Nanobody design against the acyl-coenzyme A thioesterase THEM4

The target is THEM4 from a bacterium of division WOR-3: MPVKNSGNCFACGPNNEHGLRLDIRPNTEGVEFVFTPPARFQGWDGIVHGGIVSTLLDELIAWACSDRGFEAVTGELVVRFRKPLPVGRPVRGIGRIVREKGRLLVGESRLLDEAGETIAEAGGKMMKA

The starting nanobody is: QVQLVESGGGLVQAGDSLRLSCAASGLTFSYYRMGWFRQAPGREREFVASISWRGATSYGTDSVKGRFAISRDNAKNTMYLQMNSLKPEDTAVYYCAAGRTRSGSGNYRYWGQGTQVTVSS

Predicted structure:
């Protein structure tokens, strides 16, 4: 099924004034960003909502697919939350594709704190559109 | 300050080849997906091809995929479109585009002025 992107993606869309507007860049094995989540993305006070953490992890894998030349939709995302992500602190996200078979792309993503320790991580099964 | 300047268009005969170039300035070229679009008179702008910052390619139709090849040279801040086996229906203004986008076919922020390609039968 064909997909479209008009710049209104919640995660990376420049035209979504209420979105995250992530600045995704290439790295050696895939893609990355640095993002400082504002307080409006909190769940419990001072802590980024787990859904936002999941959005960050999913977007990294989606961009890794795009880096491989594929527009893909998430079929499965498995998130493991290791520790809370504080609002107002920079987080580094990294994402890559680790396997490609037919229409399936398997990706991995992680969020790292300022000390380089894992905040959360995900594995994703992405289907080429 | 971002500028994309296309070149290489012209009038050719069916079956000929052309290579289009897009010179980019005012941006960190290696961070951008680059794309080619075309627009014939009275028609909507059509996606032709895109190339990710790492060189992964995407093409708009099967007809284009077999005849056109997109490439980039990040050291020269330049993207190319090699067009082989040209047909009269390839006649259009061809536009270079640059964007920070997951989609090969959409959401490009910067656009060139276009270069005319005319293919005679």
């Amino acid at each position: 099924m064909p997909v479209k992107n008009s710049g209104n993606c919640f995660a990376c869309g420049p035209n979504n004034e209420h979105g995250l507007r992530l600045d995704i860049r290439p790295n050696t094995e895939g893609v990355e960003f640095v993002f400082t989540p504002p307080a409006r993305f909190q769940g419990w006070d001072g802590i980024v909502h787990g859904g936002i953490v999941s959005t960050l992890l999913d977007e990294l894998i989606a961009w890794a697919c795009s880096d491989r030349g594929f527009e893909a939709v998430t079929g499965e995302l498995v998130v493991r939350f290791r520790k809370p992500l504080p609002v107002g602190r920079p987080v580094r996200g990294i994402g890559r594709i680790v396997r490609e078979k037919g229409r399936l792309l398997v990706g991995e993503s992680r969020l790292l704190d300022e000390a380089g320790e894992t905040i959360a991580e995900a594995g994703g099964k992405m289907m080429k559109a | 300050q971002v500028q994309l300047v296309e070149s290489g268009g012209g009038l050719v005969q069916a079956g000929d080849s052309l290579r289009l170039s897009c010179a980019a300035s005012g941006l960190t070229f290696s961070y951008y997906r680059m794309g080619w679009f075309r627009q014939a008179p009275g028609r909507e702008r059509e996606f032709v091809a895109s190339i990710s910052w790492r060189g992964a390619t995407s093409y708009g139709t099967d007809s284009v995929k077999g005849r056109f090849a997109i490439s980039r040279d990040n050291a020269k801040n330049t993207m190319y479109l090699q067009m082989n086996s040209l047909k009269p229906e390839d006649t259009a203004v061809y536009y270079c585009a640059a964007g920070r986008t997951r989609s090969g076919s959409g959401n490009y922020r910067y656009w060139g002025q276009g270069t005319q390609v005319t293919v005679s039968s």

The site centres on a target helix bearing Glu59, Trp63, Ser66 and Asp67, flanked by loops around Asn5 to Asn15 and Asp23 to Gly30. At the start, the nanobody's CDR1 and CDR2 meet the helix and the second loop, while CDR3 spans the helix and both loops. Numbering is sequential along each chain, not by an antibody scheme. All structures and binding changes here come from computer prediction, with nothing measured at the bench. Each round mutates the parent sequence, meaning the best design so far.

Round 1 makes Tyr31Glu, Ser103Gly and Gly104Ala, and predicted binding is stronger. Binder Tyr31 rests against target Arg25 and Pro26; glutamate keeps the proline contact and adds a salt bridge to the arginine. Meanwhile, binder positions 103 and 104 give up their hydrogen bonds to target Glu71. The new charge pair may outweigh that loss, though its share cannot be separated. All three mutations carry forward.

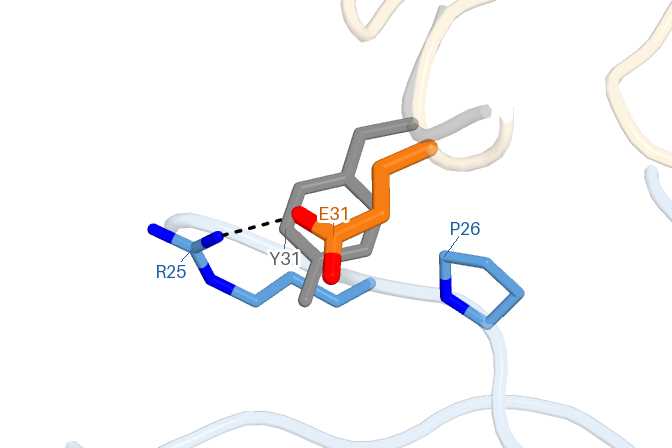
Tyr31Glu is shown with the old side chain in gray, the new one in orange, and target Arg25 and Pro26 in blue. Dashes in these pictures mark polar contacts in a single prediction; a bond that most other predictions lack is treated as absent in the text.

In round 2, Ser52Arg, Arg54Met and Gly106Tyr send computed binding sharply down. Binder Arg54 forms a salt bridge with target Asp67 and hydrogen bonds to the backbone of Asn27 and Gly30, which methionine cannot reproduce. The other two mutations add bulk where the binder only grazes the target. The model cannot place this variant reliably, so any explanation is an inference from the old contacts.

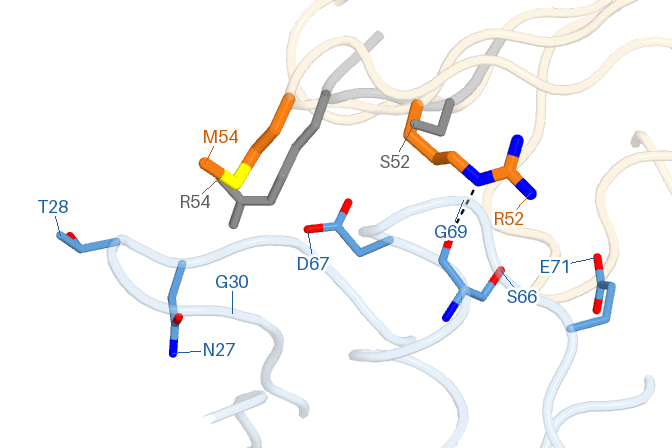
Arg54Met and Ser52Arg are shown with target Asn27, Gly30 and Asp67.

Round 3 combines Arg33Tyr, Arg54Ser and Thr101Lys, and the nanobody is far less likely to bind, by the model. No dependable complex emerges. Serine is uncharged and probably too short to link target Asp67 to the neighbouring loop as binder Arg54 does. The hydrogen bond from binder Arg33 to target Ser66 is also at risk.

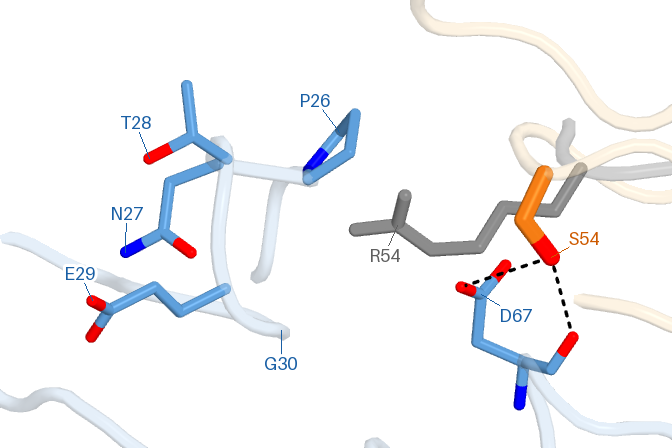
Arg54Ser appears beside target Asp67 and the loop from Pro26 to Gly30.

With Ser30Trp, Gly103Tyr and Gly106Gln in round 4, predicted binding is about the same. Binder Trp30 lies against target Pro26, Tyr103 and Gln106 settle against target Asn5, and both Tyr103 and binder Asn107 hydrogen bond to that asparagine. The contacts do not explain why this fuller interface brings no gain. The parent sequence stays as it is.

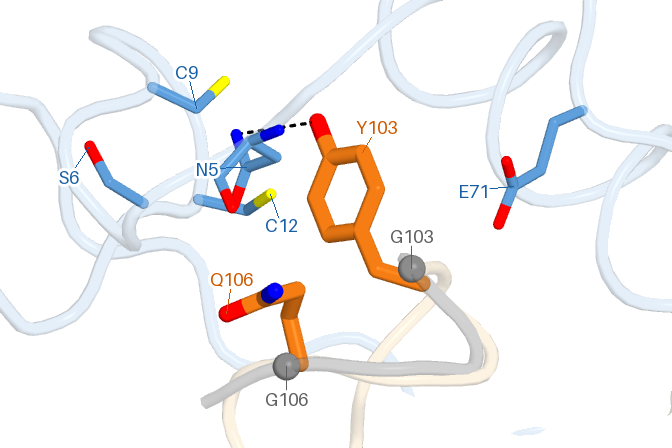
Gly103Tyr and Gly106Gln are drawn with target Asn5, Ser6, Cys9, Cys12 and Glu71.

Round 5 tries Phe29Ser, Arg100Thr and Asn107Thr. Predicted binding is much weaker, and the binding geometry is unresolved. Threonine cannot replace the salt bridge from binder Arg100 to target Asp23, and it may fit target Ser6 and Gly7 differently from binder Asn107. Binder Phe29 has no lasting contact with the target, but this residue commonly supports CDR1 from within, so its loss could also matter.

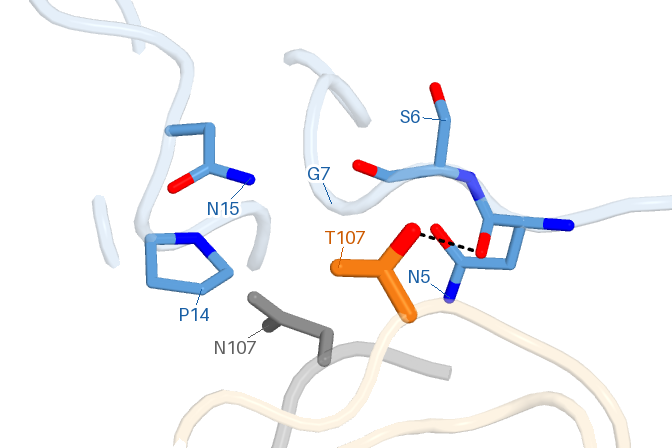
Asn107Thr is shown with target Asn5, Ser6, Gly7, Pro14 and Asn15.

Trp53Leu, Ala104Tyr and Asn107Ser follow in round 6, and computed binding falls steeply. Binder Trp53 sits among target Arg25, Pro26 and Trp63 and hydrogen bonds to Asp67. Leucine is hydrophobic too, but lacks both the broad ring and its NH donor. That is a plausible cause, although the variant has no trustworthy structure and the CDR3 mutations may contribute.

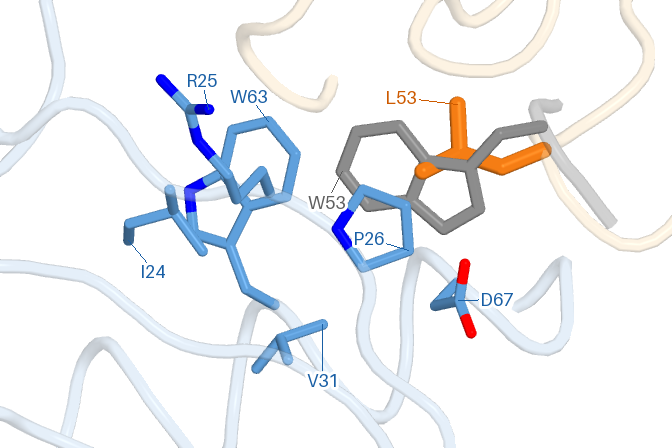
Trp53Leu is drawn among target Ile24, Arg25, Pro26, Val31, Trp63 and Asp67.

Round 7 introduces Arg33Phe, Gly103Lys and Gly106His, and predicted binding is weaker. Binder Phe33 leans on target Trp63 and Ser66 but cannot make the arginine's hydrogen bond to Ser66. Binder Lys103 contacts target Glu71 and makes a backbone hydrogen bond to it, without a salt bridge, while His106 touches target Ser6. The lost polar contact may be worth more than these additions, but no variant tests it alone.

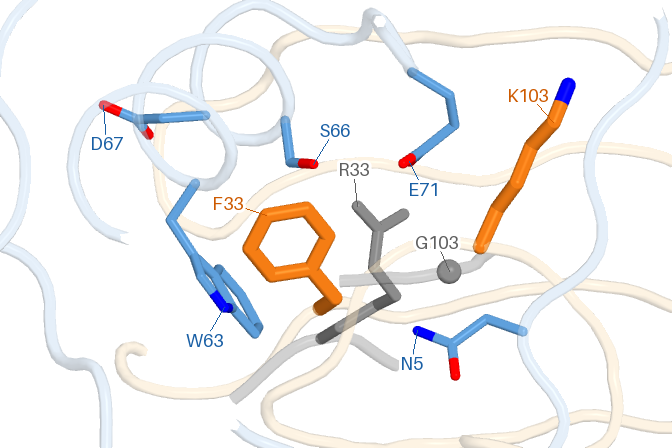
Gly103Lys and Arg33Phe appear with target Trp63, Ser66 and Glu71.

In round 8, Arg54Tyr, Ala56Asp and Thr101Ile leave the design much less likely to bind, by the model, which finds no convincing placement for it. Tyrosine lacks the charge that pairs binder Arg54 with target Asp67. Aspartate at binder position 56 also brings a negative charge near that same acid, so repulsion may compound the loss.

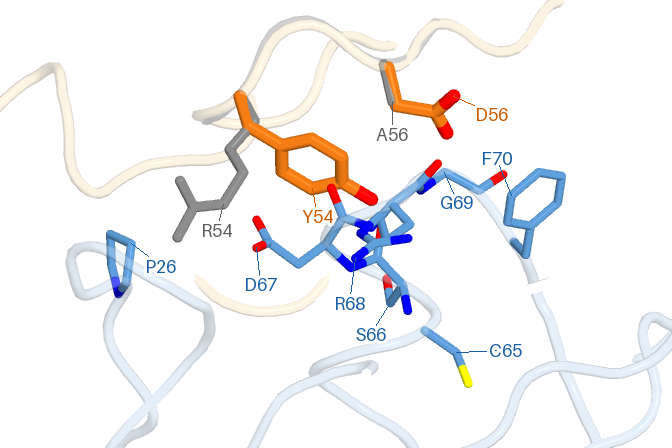
Arg54Tyr and Ala56Asp are laid onto the earlier design's pose, near target Asp67, Arg68 and Gly69.

Round 9 makes Ser30Val, Arg54Met and Asn107Gln, and computed binding goes far down. The complex is too uncertain to read new contacts from. Methionine approaches arginine in length but offers neither a charge for target Asp67 nor donors for the backbone of Asn27 and Gly30. Despite the accompanying mutations, the recurring losses suggest that binder position 54 needs arginine's polar tip.

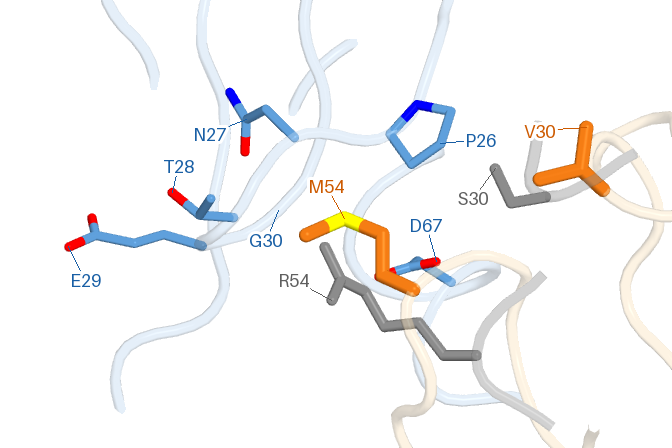
Arg54Met and Ser30Val are shown with target Pro26, Asn27, Gly30 and Asp67.

Ser30Tyr, Thr101Arg and Arg102Ser make up round 10, where predicted binding is far weaker. Binder Arg102 lies along target Ala62, Trp63 and Ser66 and forms a salt bridge with Glu59; serine has neither that reach nor that charge. An arginine one position earlier does not appear to compensate, though there is no reliable model of where it goes.

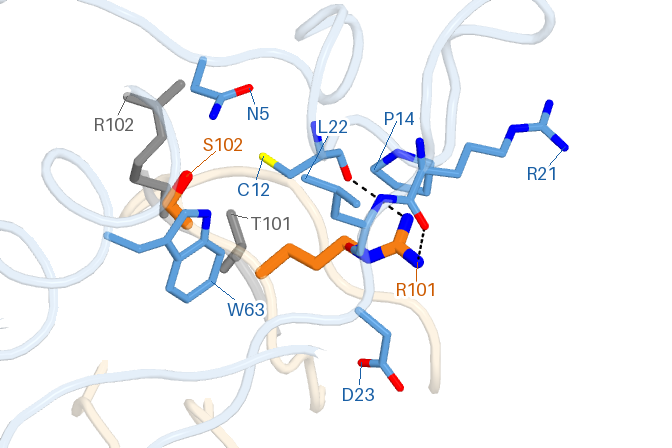
Arg102Ser and Thr101Arg are drawn with target Asn5, Cys12, Pro14, Asp23 and Trp63.

Round 11 tests Arg102Gln alone, and computed binding goes down. Glutamine keeps the backbone hydrogen bond to target Ser66 and still touches Trp63, but loses the Glu59 salt bridge and the packing against Ala62 and Ser66. Here the effect belongs to one position, and it suggests that this part of the helix favors a long, positively charged partner. The parent sequence is still that of round 1.

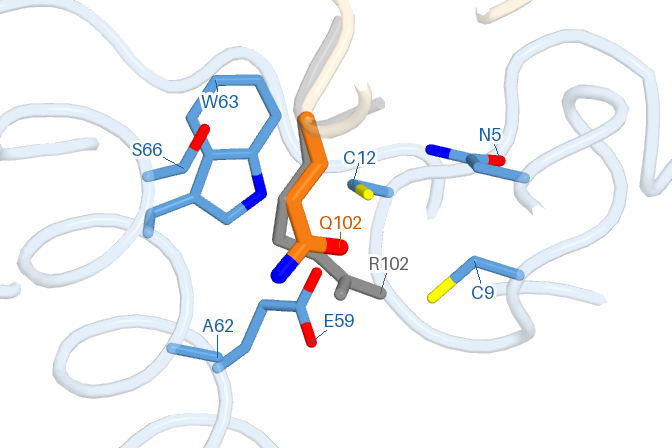
Arg102Gln appears with target Glu59, Ala62, Trp63 and Ser66.

Round 12 brings Ala56Phe, Gly103Phe and Ser105Gln, and the nanobody is more likely to bind, by the model. Where binder Ala56 only skims the end of the helix, Phe56 rests on target Arg68 and Gly69. Binder Phe103 reaches target Asn5, Cys9 and Cys12, while Gln105 makes no persistent contact. Elsewhere, binder Arg100 packs closer to target Asp23 and binder Asn107 gains a hydrogen bond to the target's Gly7 backbone, though Trp53 loses its packing against target Asp67. The rings probably help by covering surface that small residues leave open, but neither is isolated, and tyrosine at 103 came with no gain in round 4. All three mutations join the parent sequence.

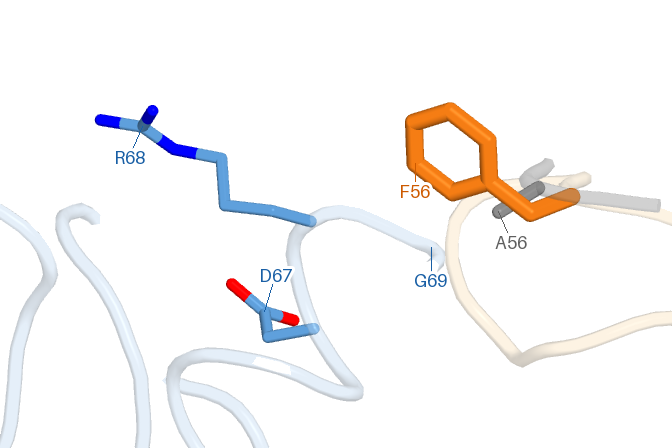
Ala56Phe is shown beside target Asp67, Arg68 and Gly69.

In round 13, Arg102Ser, Phe103Ser and Ala104Gly make predicted binding much weaker. They remove the charge facing target Glu59 and the ring against Asn5, Cys9 and Cys12. They may also loosen binder position 104, whose backbone hydrogen bonds to target Glu71 in the current parent sequence. No clear binding mode remains, perhaps because this stretch of CDR3 becomes too small and flexible.

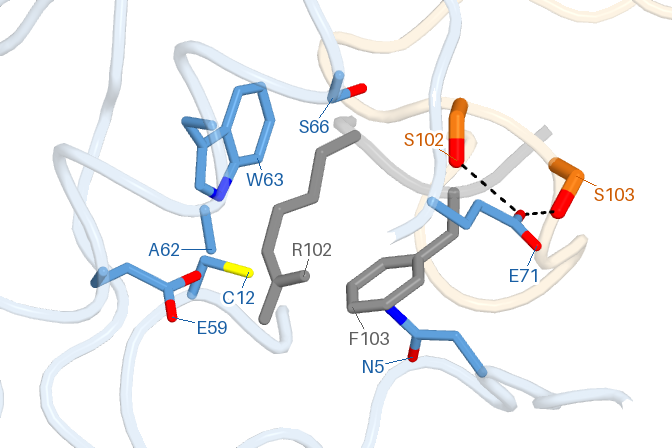
Arg102Ser and Phe103Ser are drawn with target Asn5, Cys12, Glu59 and Trp63.

Round 14 combines Trp53Ile, Arg100Asn and Phe103Leu. Computed binding drops a long way, with no settled arrangement of the two proteins. Isoleucine cannot make binder Trp53's hydrogen bond to target Asp67, asparagine cannot form a salt bridge with target Asp23, and leucine offers less flat surface to the target's Asn5 loop. Any of these could contribute.

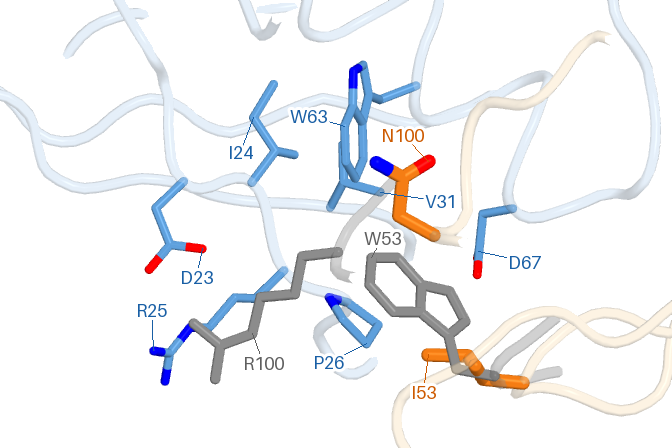
Trp53Ile and Arg100Asn appear with target Asp23, Arg25, Trp63 and Asp67.

With Phe56Ile, Arg100Thr and Thr101Trp, the round 15 design is far less likely to bind, by the model, and its position on the target is uncertain. It gives up the ring against target Arg68 and Gly69 and adds bulk near Trp63. Binder Arg100 sits close to the like charge of target Arg25, yet each variant replacing it fares badly. Its salt bridge to target Asp23 may outweigh that repulsion, although it is never changed alone.

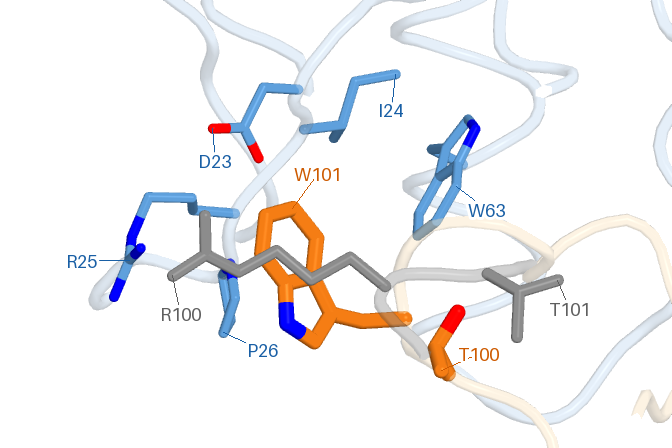
Arg100Thr and Thr101Trp are shown with target Asp23, Arg25 and Trp63.

Round 16 tries Trp53Leu, Phe103Thr and Ala104Asn, and predicted binding is far weaker. Smaller side chains replace both the tryptophan against target Ile24, Arg25, Pro26 and Trp63 and the phenylalanine against Asn5, Cys9 and Cys12. The model yields no credible complex. As in rounds 6 and 14, the result is consistent with an aliphatic residue being a poor substitute for binder Trp53.

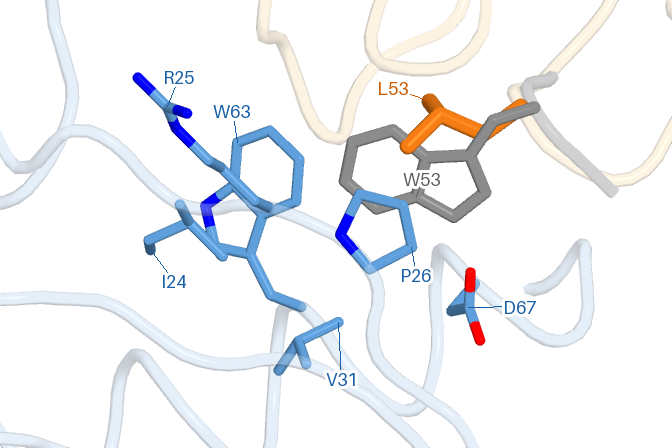
Trp53Leu is shown with target Ile24, Arg25, Pro26, Trp63 and Asp67.

Ala104Gly is the only mutation in round 17, and computed binding goes down. The backbone hydrogen bond to target Glu71 disappears, as does the bond from binder Arg33 to target Ser66, although binder Arg102 gains packing on that serine. Glycine makes the Glu71 bond in the starting design, so it is capable of it. In the present loop, alanine's methyl group probably helps hold the backbone in a suitable shape.

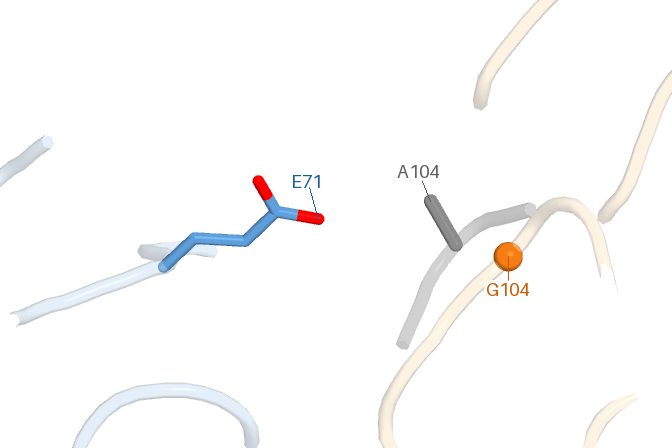
Ala104Gly is drawn with target Glu71.

Round 18 makes Asn107Trp alone, and predicted binding is stronger. Binder Asn107 touches target Pro14 and hydrogen bonds to the Gly7 backbone. Tryptophan gives up that bond but spreads across target Ser6, Gly7, Pro14 and Asn15, and its main chain hydrogen bonds to that of Asn5. The broad ring seems to suit this surface of small residues and proline, and may help align the two backbones. The mutation is kept.

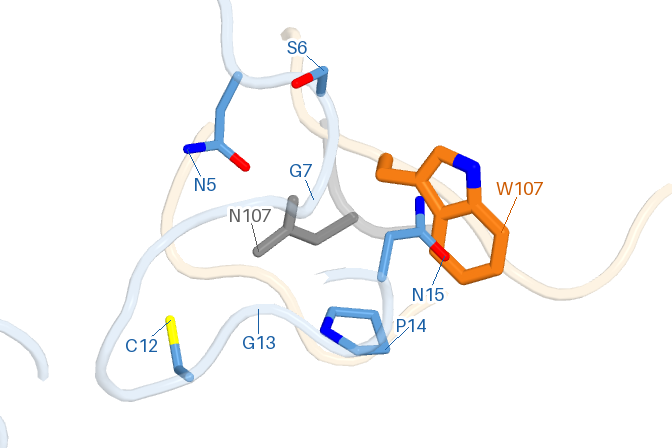
Asn107Trp appears with target Asn5, Ser6, Gly7, Pro14 and Asn15.

The best design overall is: QVQLVESGGGLVQAGDSLRLSCAASGLTFSEYRMGWFRQAPGREREFVASISWRGFTSYGTDSVKGRFAISRDNAKNTMYLQMNSLKPEDTAVYYCAAGRTRFAQGWYRYWGQGTQVTVSS

It carries Tyr31Glu, Ala56Phe, Ser103Phe, Gly104Ala, Ser105Gln and Asn107Trp. Its predicted binding is far stronger than that of the starting nanobody, and its interface is modelled with confidence.

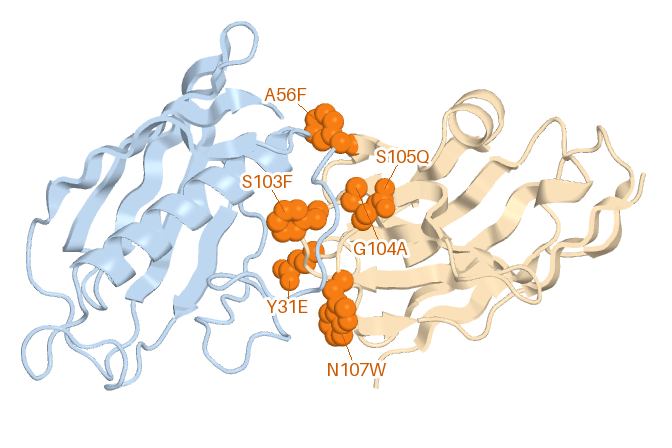
The whole final complex is shown with the target in pale blue, the binder in pale orange, and the side chains that differ from the start as orange spheres.

The predictions favor a binder that meets this target's acids with arginines: Arg54 for target Asp67 and the nearby loop backbone, Arg100 for target Asp23, and Arg102 for target Glu59. They also favor binder Trp53 between the helix and the target's Pro26 loop, and Arg33 as a hydrogen bond partner for target Ser66. Of these, only Arg102 is tested alone; the others rest on combined mutations.

Around that core, the predictions favor tryptophan at binder position 107 and alanine over glycine at 104, each supported by a single mutation. Phenylalanines at 56 and 103, glutamate at 31 and glutamine at 105 have support only in groups. In the final model, Gln105 pairs its backbone with that of target Asn5, Phe103 retains only its Asn5 contact, and Glu31 touches target Arg25 and Pro26 without the salt bridge. The changes to avoid, by the model, are neutralizing the core arginines, replacing Trp53 with an aliphatic residue, and reducing binder positions 102 to 104 to small, flexible residues.